# How a Two-Helix Binder Meets an Anti-Sigma Factor Antagonist

The target is an anti-sigma factor antagonist from an Armatimonadota bacterium, possibly one domain of a longer protein. Proteins of this family bind anti-sigma factors and so help to free sigma factors for transcription.

Target sequence: MTVKLRDATGVAVIEPEGRLDARTAGALRRRLKDLIEGGRHQIVADLRRVEFVDSVGLAALVSGLKLARTHAGDLRLAALQDPVRMIFEITRLYRTFDIHEDPADAVEAFARSMAPRPHAAGVQSVARA

The starting design is a minibinder of 63 residues, mostly two long helices joined by a short turn.

Starting binder sequence: MSSESKKEEEEEEEMEEFEEAFKELMRYFKKIRSSGGSEDFEEYLRQLEEAVEEFQKAVDKLL

Backbone model:
Amino acid sequence: MTVKLRDATGVAVIEPEGRLDARTAGALRRRLKDLIEGGRHQIVADLRRVEFVDSVGLAALVSGLKLARTHAGDLRLAALQDPVRMIFEITRLYRTFDIHEDPADAVEAFARSMAPRPHAAGVQSVARA
Amino acid sequence: MSSESKKEEEEEEEMEEFEEAFKELMRYFKKIRSSGGSEDFEEYLRQLEEAVEEFQKAVDKLL
């Protein structure tokens, strides 16, 4: 699992791969805990290479979100594959997480705002010439 | 006296509730997809909607 630091604020981008399930959830939890307790409270999970998520994987993500928020940060998600996106739509977890199409957008959103947004329905477009 | 142990037990229970609620939600979702046009379809949709609400409550407890 790869971790990259972005911009001057030190936003951490983690890149899990394959499955988020009972086999991998422990490693994900430990990695998120280490980042947050080490001072990295602004985290993006790039899910581009994640093809499967079950309840155990989802619980690890929610637990990480809770921990980040306890430290005045956030855990944002990006690049959900279609099967995973369907799960987030059915469960309405898109209302719980701040989800972006590209991890770079999530990183940029941290730099622009110090407070998490409560929902994504009122997207303010920055489409400029 | 053991307030720290109670917090850990509550978090474990909340995690179990989360997992159970997710399994229930996915069970109804799969049932709807396999039932295809039966007269039970509307009842399954109602049950799925309730299961989504229960899952969301479980998420709120974890947060």
């Amino acid at each position: 699992m790869t971790v990259k630091l972005r911009d001057a604020t030190g936003v951490a981008v983690i890149e899990p791969e394959g499955r988020l399930d009972a086999r991998t959830a422990g490693a994900l939890r430990r990695r998120l805990k280490d980042l947050i307790e080490g001072g990295r409270h602004q985290i993006v999970a790039d899910l581009r290479r994640v093809e499967f998520v079950d309840s155990v994987g989802l619980a690890a993500l929610v637990s990480g979100l809770k921990l980040a928020r306890t430290h005045a940060g956030d855990l944002r998600l990006a690049a959900l594959q279609d099967p995973v996106r369907m799960i987030f739509e059915i469960t309405r977890l898109y209302r719980t997480f701040d989800i972006h199409e590209d991890p770079a957008d999530a990183v940029e959103a941290f730099a622009r705002s110090m407070a998490p947004r409560p929902h994504a329905a009122g997207v303010q477009s920055v489409a400029r010439a | 006296m053991s307030s720290e142990s109670k917090k850990e037990e509550e978090e474990e229970e909340e995690m179990e509730e989360f997992e159970e609620a997710f399994k229930e939600l996915m069970r109804y979702f799969k049932k709807i997809r396999s039932s295809g046009g039966s007269e039970d379809f509307e009842e399954y949709l109602r049950q799925l909607e309730e299961a989504v609400e229960e899952f969301q409550k479980a998420v709120d407890k974890l947060l």

Every structure and every outcome below is computed by a model; none has been tested at the bench.

In the starting pose, both binder helices lie against a largely greasy patch of the target. Helix 1 does most of the work. Its F18 covers target residues L58, A59 and V62, F22 reaches L58, I87 and T91, and F29 sits at the far end against M86 and I90. E11, near the other end, forms a salt bridge with target K66. Helix 2 adds F55 against T91 and L93, a hydrogen bond from the Q56 side chain to the backbone of T91, and L62 and L63 near V62 and K66. Each step below alters one or two binder residues in the best design so far, called the template.

## Step 1: F22Q and L62F

Two edits were made together: F22Q in the middle of helix 1 and L62F near the end of helix 2. The double variant's predicted binding to the target fell far short of the template's. In the template, F22 packed against target D54, S55, L58, I87 and T91, while L62 packed on V62 and its backbone hydrogen-bonded to K66. The variant was not placed reliably, so its new contacts cannot be read. Swapping a large aromatic for a polar amide among L58 and I87 probably hurt, but L62F came along too, and the blame cannot be divided. The template stayed as it was.

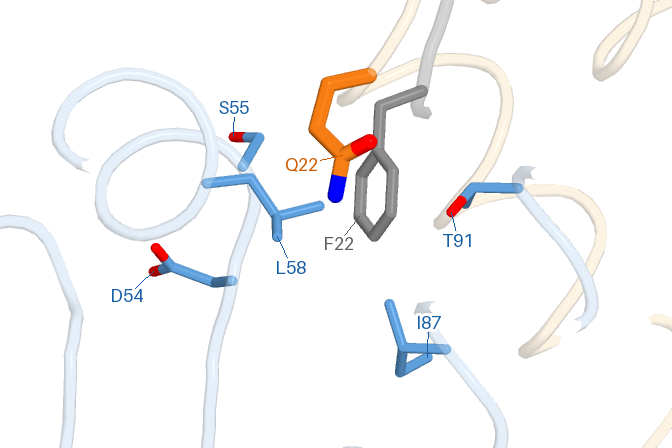
Close-up of F22Q, with the old side chain in gray, the new one in orange and target residues D54, S55, L58, I87 and T91 in blue. In every panel, a dashed line is a polar contact in that particular model; the description keeps to bonds found in a majority of the models.

## Step 2: E11Y and L25E

This step paired E11Y, near the start of helix 1, with L25E, further along the same helix. Relative to the template, the pair was predicted to bind worse. E11 had held a salt bridge with target K66; Y11 made only slight contact with S63. L25 had packed on T91, and E25 still did, adding a hydrogen bond to that residue's backbone. Elsewhere, binder F18 gained contact with S55 and M26 with I90. The lost salt bridge is a plausible cost that these gains did not cover, though the two edits were not separated. The template was kept.

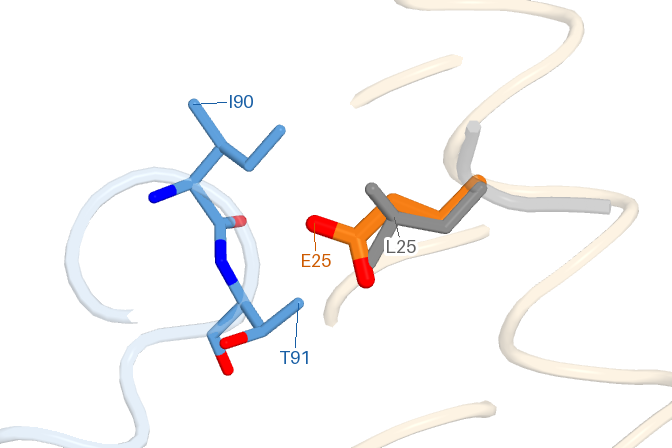
Close-up of L25E, with target residues I90 and T91.

## Step 3: L62A and L63N

Here the tail of the binder changed at two neighboring positions, L62A and L63N. Together they were expected to lower affinity for the target by a large margin. L62 had packed on V62, with its backbone bonded to K66, and L63 had packed on V62, L65 and K66. No trustworthy placement came out for the variant. Both edits removed greasy surface, one by shrinking the side chain and the other by making it polar, which likely weakened the hold on V62 and L65. Which mattered more is unknown. The template carried on unchanged.

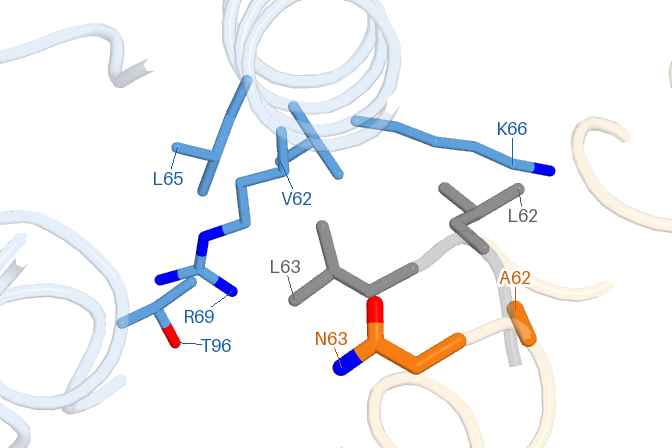
Close-up of L63N and L62A, with the variant laid onto the earlier design's pose and target residues V62, L65, K66, R69 and T96.

## Step 4: F29I

A single edit, F29I, was made toward the end of helix 1. It gave a worse binder, by prediction. F29 had packed on target M86 and I90; I29 kept I90 but lost M86. Because nothing else was changed, the drop belongs to this edit. The smaller, non-aromatic side chain probably covered less of the target here. F29 remained in the template.

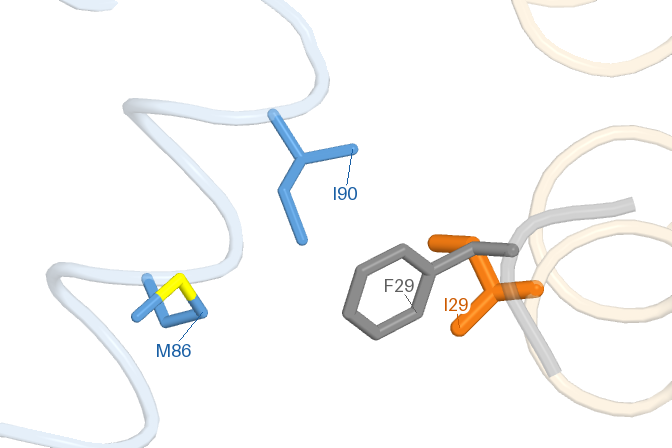
Close-up of F29I, with target residues M86 and I90.

## Step 5: E19S and F55K

The edits were E19S on helix 1 and F55K on helix 2. Applied to this binder, they yielded a much looser predicted binder of the target. E19 had packed on S55, and F55 on T91 and L93. The variant's pose was too uncertain to show what replaced those contacts. Putting a charged lysine where an aromatic ring had met L93 is a likely source of trouble, but E19S was present as well, so the loss belongs to the pair. Neither edit was carried forward.

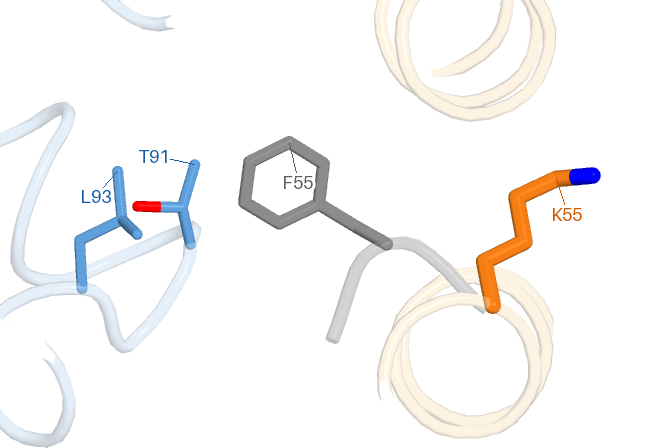
Close-up of F55K, with the variant laid onto the earlier design's pose and target residues T91 and L93.

## Step 6: L62Q

This step changed L62 alone, to glutamine. L62Q appeared to impair binding to the target, according to the prediction. The listed contacts did not move: Q62 still packed on target V62, and its backbone still hydrogen-bonded to K66. The contacts alone therefore do not explain the result. One reasonable inference is that a polar amide is a poorer partner for V62 than leucine, even when it occupies the same place. The template kept L62.

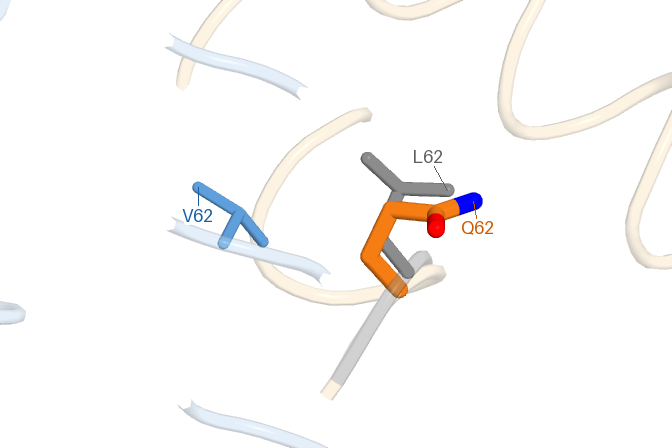
Close-up of L62Q, with target residue V62.

## Step 7: E19A and Q56L

E19A, on helix 1, was combined with Q56L, on helix 2. The combined variant's modelled binding to the target was far weaker than the template's. E19 had packed on S55, and the Q56 side chain had hydrogen-bonded to the backbone of T91. The variant's pose was not dependable. Leucine cannot make a side-chain hydrogen bond, so loss of the T91 link may have contributed, but the pair does not isolate it. The template was unchanged.

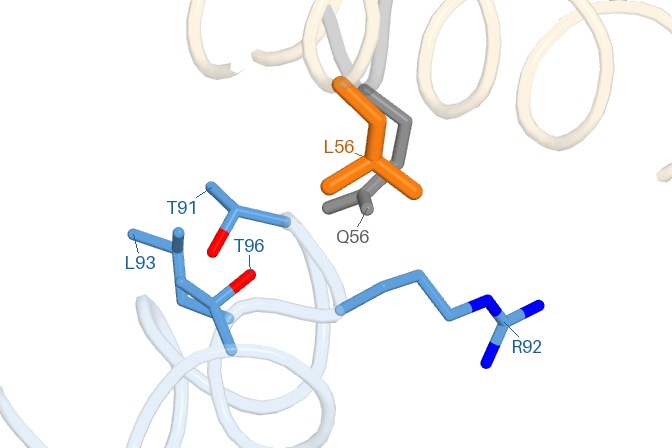
Close-up of Q56L, with target residues T91, R92, L93 and T96.

## Step 8: F29Y and E49K

Position 29 changed again, this time to tyrosine, together with E49K on helix 2. Relative to the template, the pair was predicted to bind better. Y29 packed on target I90 but no longer on M86, and F22 lost its contact with D54. Residue 49 had no steady contact with the target before or after. The contacts thus do not explain the gain, and it cannot be assigned to either edit. Y29 does keep the aromatic ring that I29 lacked. Both edits entered the template.

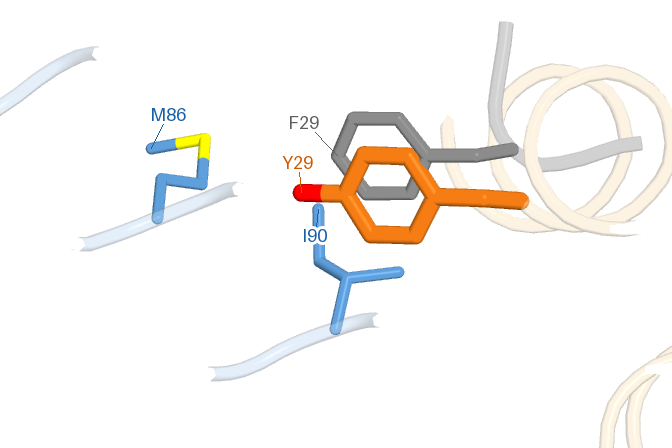
Close-up of F29Y, with target residues M86 and I90.

## Step 9: E19I

In the new template, E19 was changed alone, to isoleucine. The edit was expected to leave affinity for the target about where it was. E19 had packed on S55, and I19 did the same. E19 had no salt bridge here, which may be why losing its charge cost little. With no gain to keep, the template retained E19.

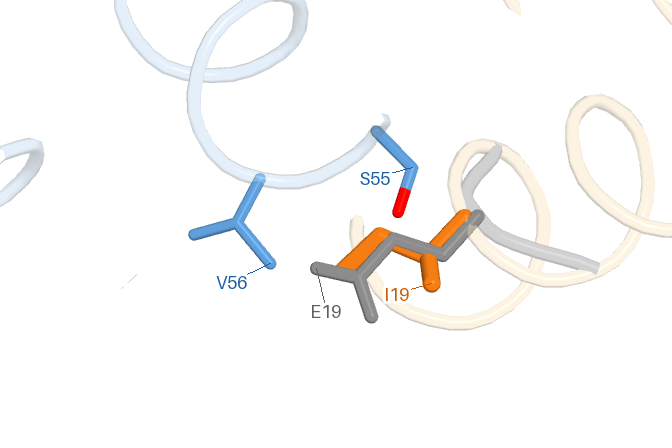
Close-up of E19I, with target residues S55 and V56.

## Step 10: F18K and Y29H

Two helix 1 positions changed: F18K and Y29H. The result was a far worse binder in the model's estimate. F18 had packed on target S55, L58, A59 and V62, and Y29 on I90. The variant could not be placed with confidence. A charged lysine facing L58, A59 and V62 probably carried a heavy cost, though Y29H may have added to it. The template still had F18 and Y29.

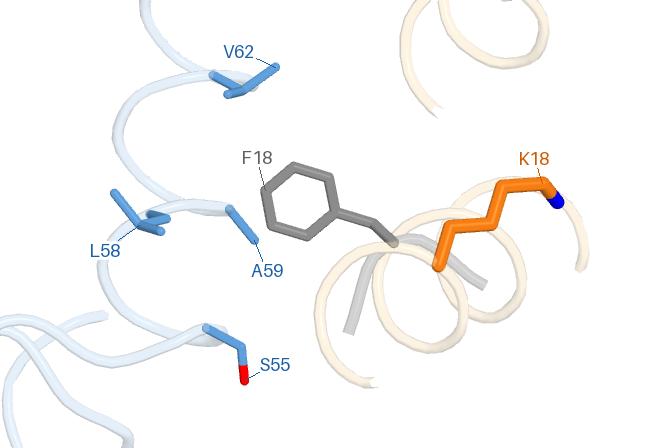
Close-up of F18K, with the variant laid onto the earlier design's pose and target residues S55, L58, A59 and V62.

## Step 11: R33V and Q56L

R33V, near the end of helix 1, was tried with Q56L. This pair yielded a much looser predicted binder of the target. R33 had no steady contact with the target, and neither did V33. Q56, by contrast, gave up its hydrogen bond to the backbone of T91, and L56 packed on R92 instead. The lost hydrogen bond is the clearest visible change and a plausible cause, but R33V was not tested separately. The template did not change.

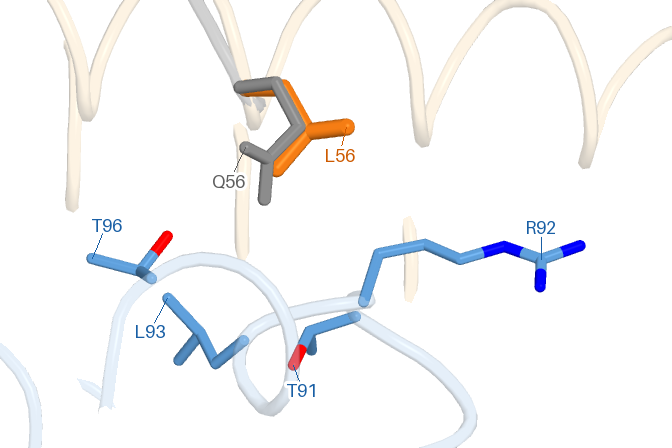
Close-up of Q56L, with target residues T91, R92, L93 and T96.

## Step 12: M26I and F55R

M26I on helix 1 was joined by F55R on helix 2. The two appeared to impair binding severely, again by prediction. M26 had no steady target contact in the template, while F55 packed on T91 and L93. The variant's pose was unreliable. As with lysine earlier, a charged side chain was probably a poor replacement for the ring beside L93, although M26I shares the uncertainty. F55 and M26 both stayed.

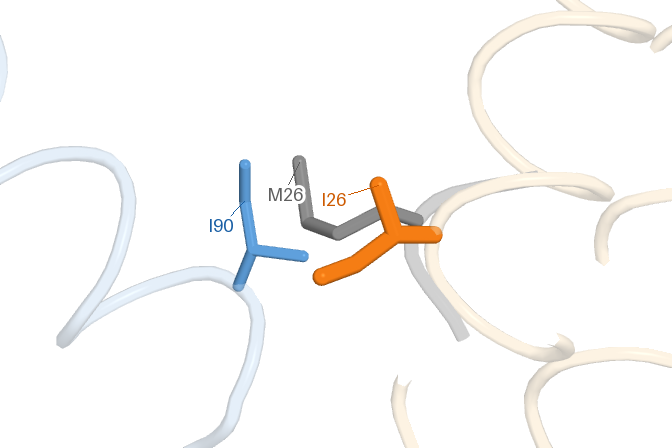
Close-up of M26I, with the variant laid onto the earlier design's pose and target residue I90.

## Step 13: L25Y

Only L25 changed here, to tyrosine. The variant's predicted binding to the target was far below the template's. L25 had packed on I90 and T91; Y25 had no dependable placement. As a single edit, it carries the whole loss. Tyrosine is much bulkier than leucine, and there may be too little room for it here. L25 was retained.

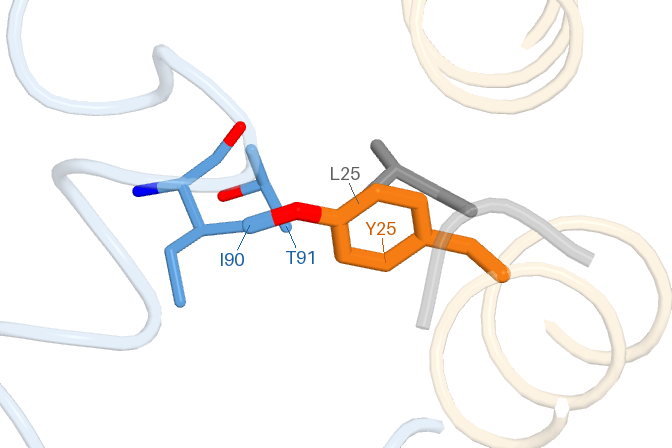
Close-up of L25Y, with target residues I90 and T91.

## Step 14: F18E and Q56E

Both helices received a glutamate: F18E on the first and Q56E on the second. Relative to the template, the pair was predicted to bind far worse. F18 had packed on S55, L58, A59 and V62, and Q56 had hydrogen-bonded to the backbone of T91. No reliable pose emerged. A negative charge is a likely misfit among L58, A59 and V62, as a positive one seemed to be, but the share due to Q56E is unknown. The template stood.

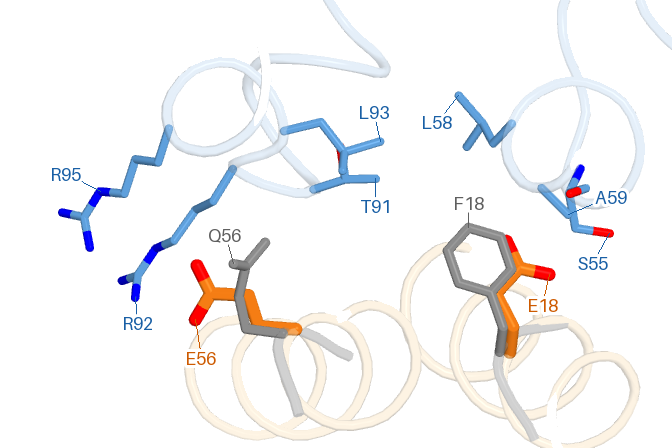
Close-up of F18E and Q56E, with target residues S55, L58, A59, T91, R92, L93 and R95.

## Step 15: F22T and L63E

F22T, in the middle of helix 1, was paired with L63E at the binder's tail. The pair was expected to lower affinity for the target greatly. F22 had packed on S55, L58, I87 and T91, and L63 on V62, L65 and K66. The variant's placement was not trustworthy. Threonine offers far less greasy surface than phenylalanine, a probable loss, while L63E leaves the cause shared. Neither edit was kept.

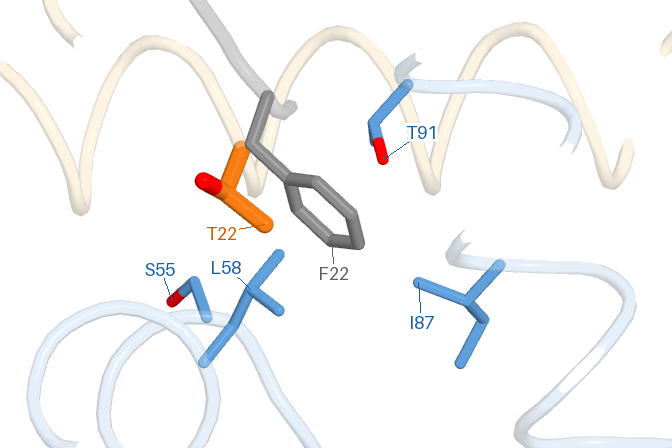
Close-up of F22T, with target residues S55, L58, I87 and T91.

## Step 16: F18I

F18 changed alone, to isoleucine. This gave a far better binder, by prediction. I18 still packed on target A59 and V62 but let go of S55 and L58. Nearby, E11 gained a hydrogen bond to S63, E12 a salt bridge with R29, and M15 packing on R29. A smaller side chain that is still greasy may suit this spot better, with the new neighboring contacts adding to the benefit. F18I joined F29Y and E49K in the template.

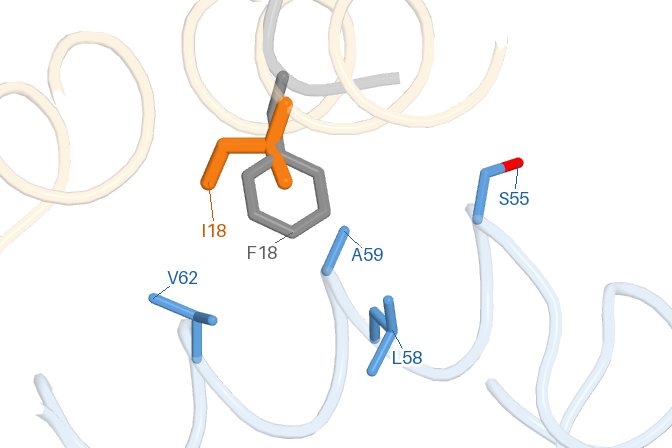
Close-up of F18I, with target residues S55, L58, A59 and V62.

## Step 17: E50K

The edit was E50K, on helix 2. Applied to this binder, it yielded a predicted binder of the target roughly equivalent to the template. Neither E50 nor K50 had a steady contact with the target, which fits the flat result despite the reversal of charge. The template kept E50.

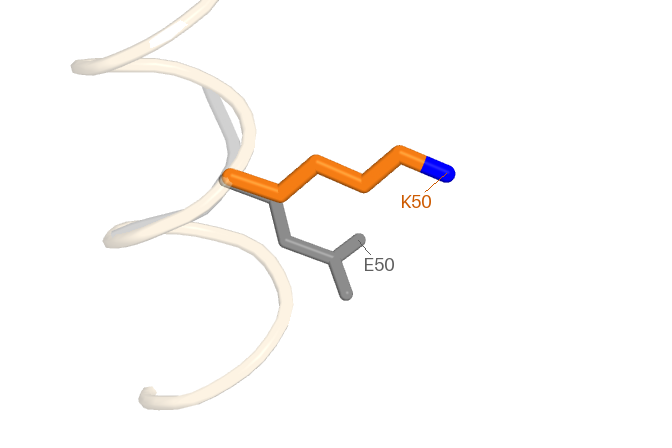
Close-up of E50K, with no target residue close enough to be drawn.

## The best design

The best design overall was the one from step 16, carrying F18I, F29Y and E49K. It was predicted to bind far better than the starting design.

Final binder sequence: MSSESKKEEEEEEEMEEIEEAFKELMRYYKKIRSSGGSEDFEEYLRQLKEAVEEFQKAVDKLL

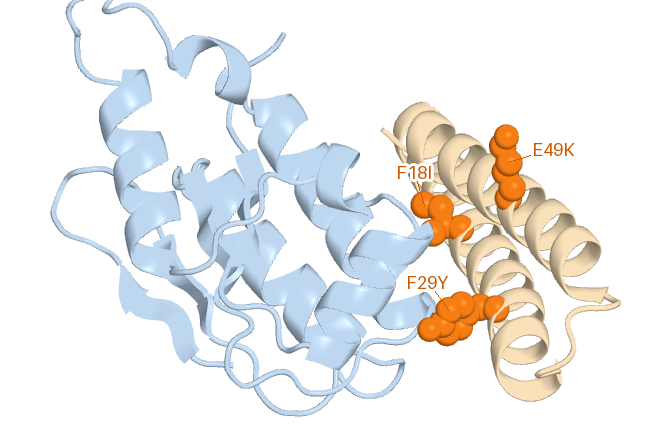
The whole final complex, with the target in pale blue, the binder in pale orange and the side chains that differ from the start as orange spheres.

## What this target wants from a binder

The predictions favor a greasy core on helix 1, fitted by size as well as by polarity. Position 18 faces A59 and V62 and does best with isoleucine; phenylalanine was weaker, and both variants with a charge there fared badly, though each had a second edit. Position 22 favors phenylalanine against L58 and I87, with the polar replacements tested only in pairs. Position 25 favors leucine: tyrosine alone was much worse, and glutamate was worse in company with E11Y. Position 29 favors an aromatic ring near I90. Isoleucine alone was worse than phenylalanine, while tyrosine's advantage remains tied to E49K.

On helix 2, the predictions favor keeping F55 against T91 and L93, and Q56 for its hydrogen bond to the T91 backbone, but every test of these two came in a pair. L62 is better supported, since glutamine alone was worse. L63 seems best left greasy, with less certainty.

Around this core, acidic residues at 11 and 12 suit the target's basic R29 and K66. Position 19 accepts glutamate or isoleucine equally, and position 50, away from the target, tolerates a change of charge. The main things to avoid are charged or polar side chains facing the greasy patch, and extra bulk at position 25.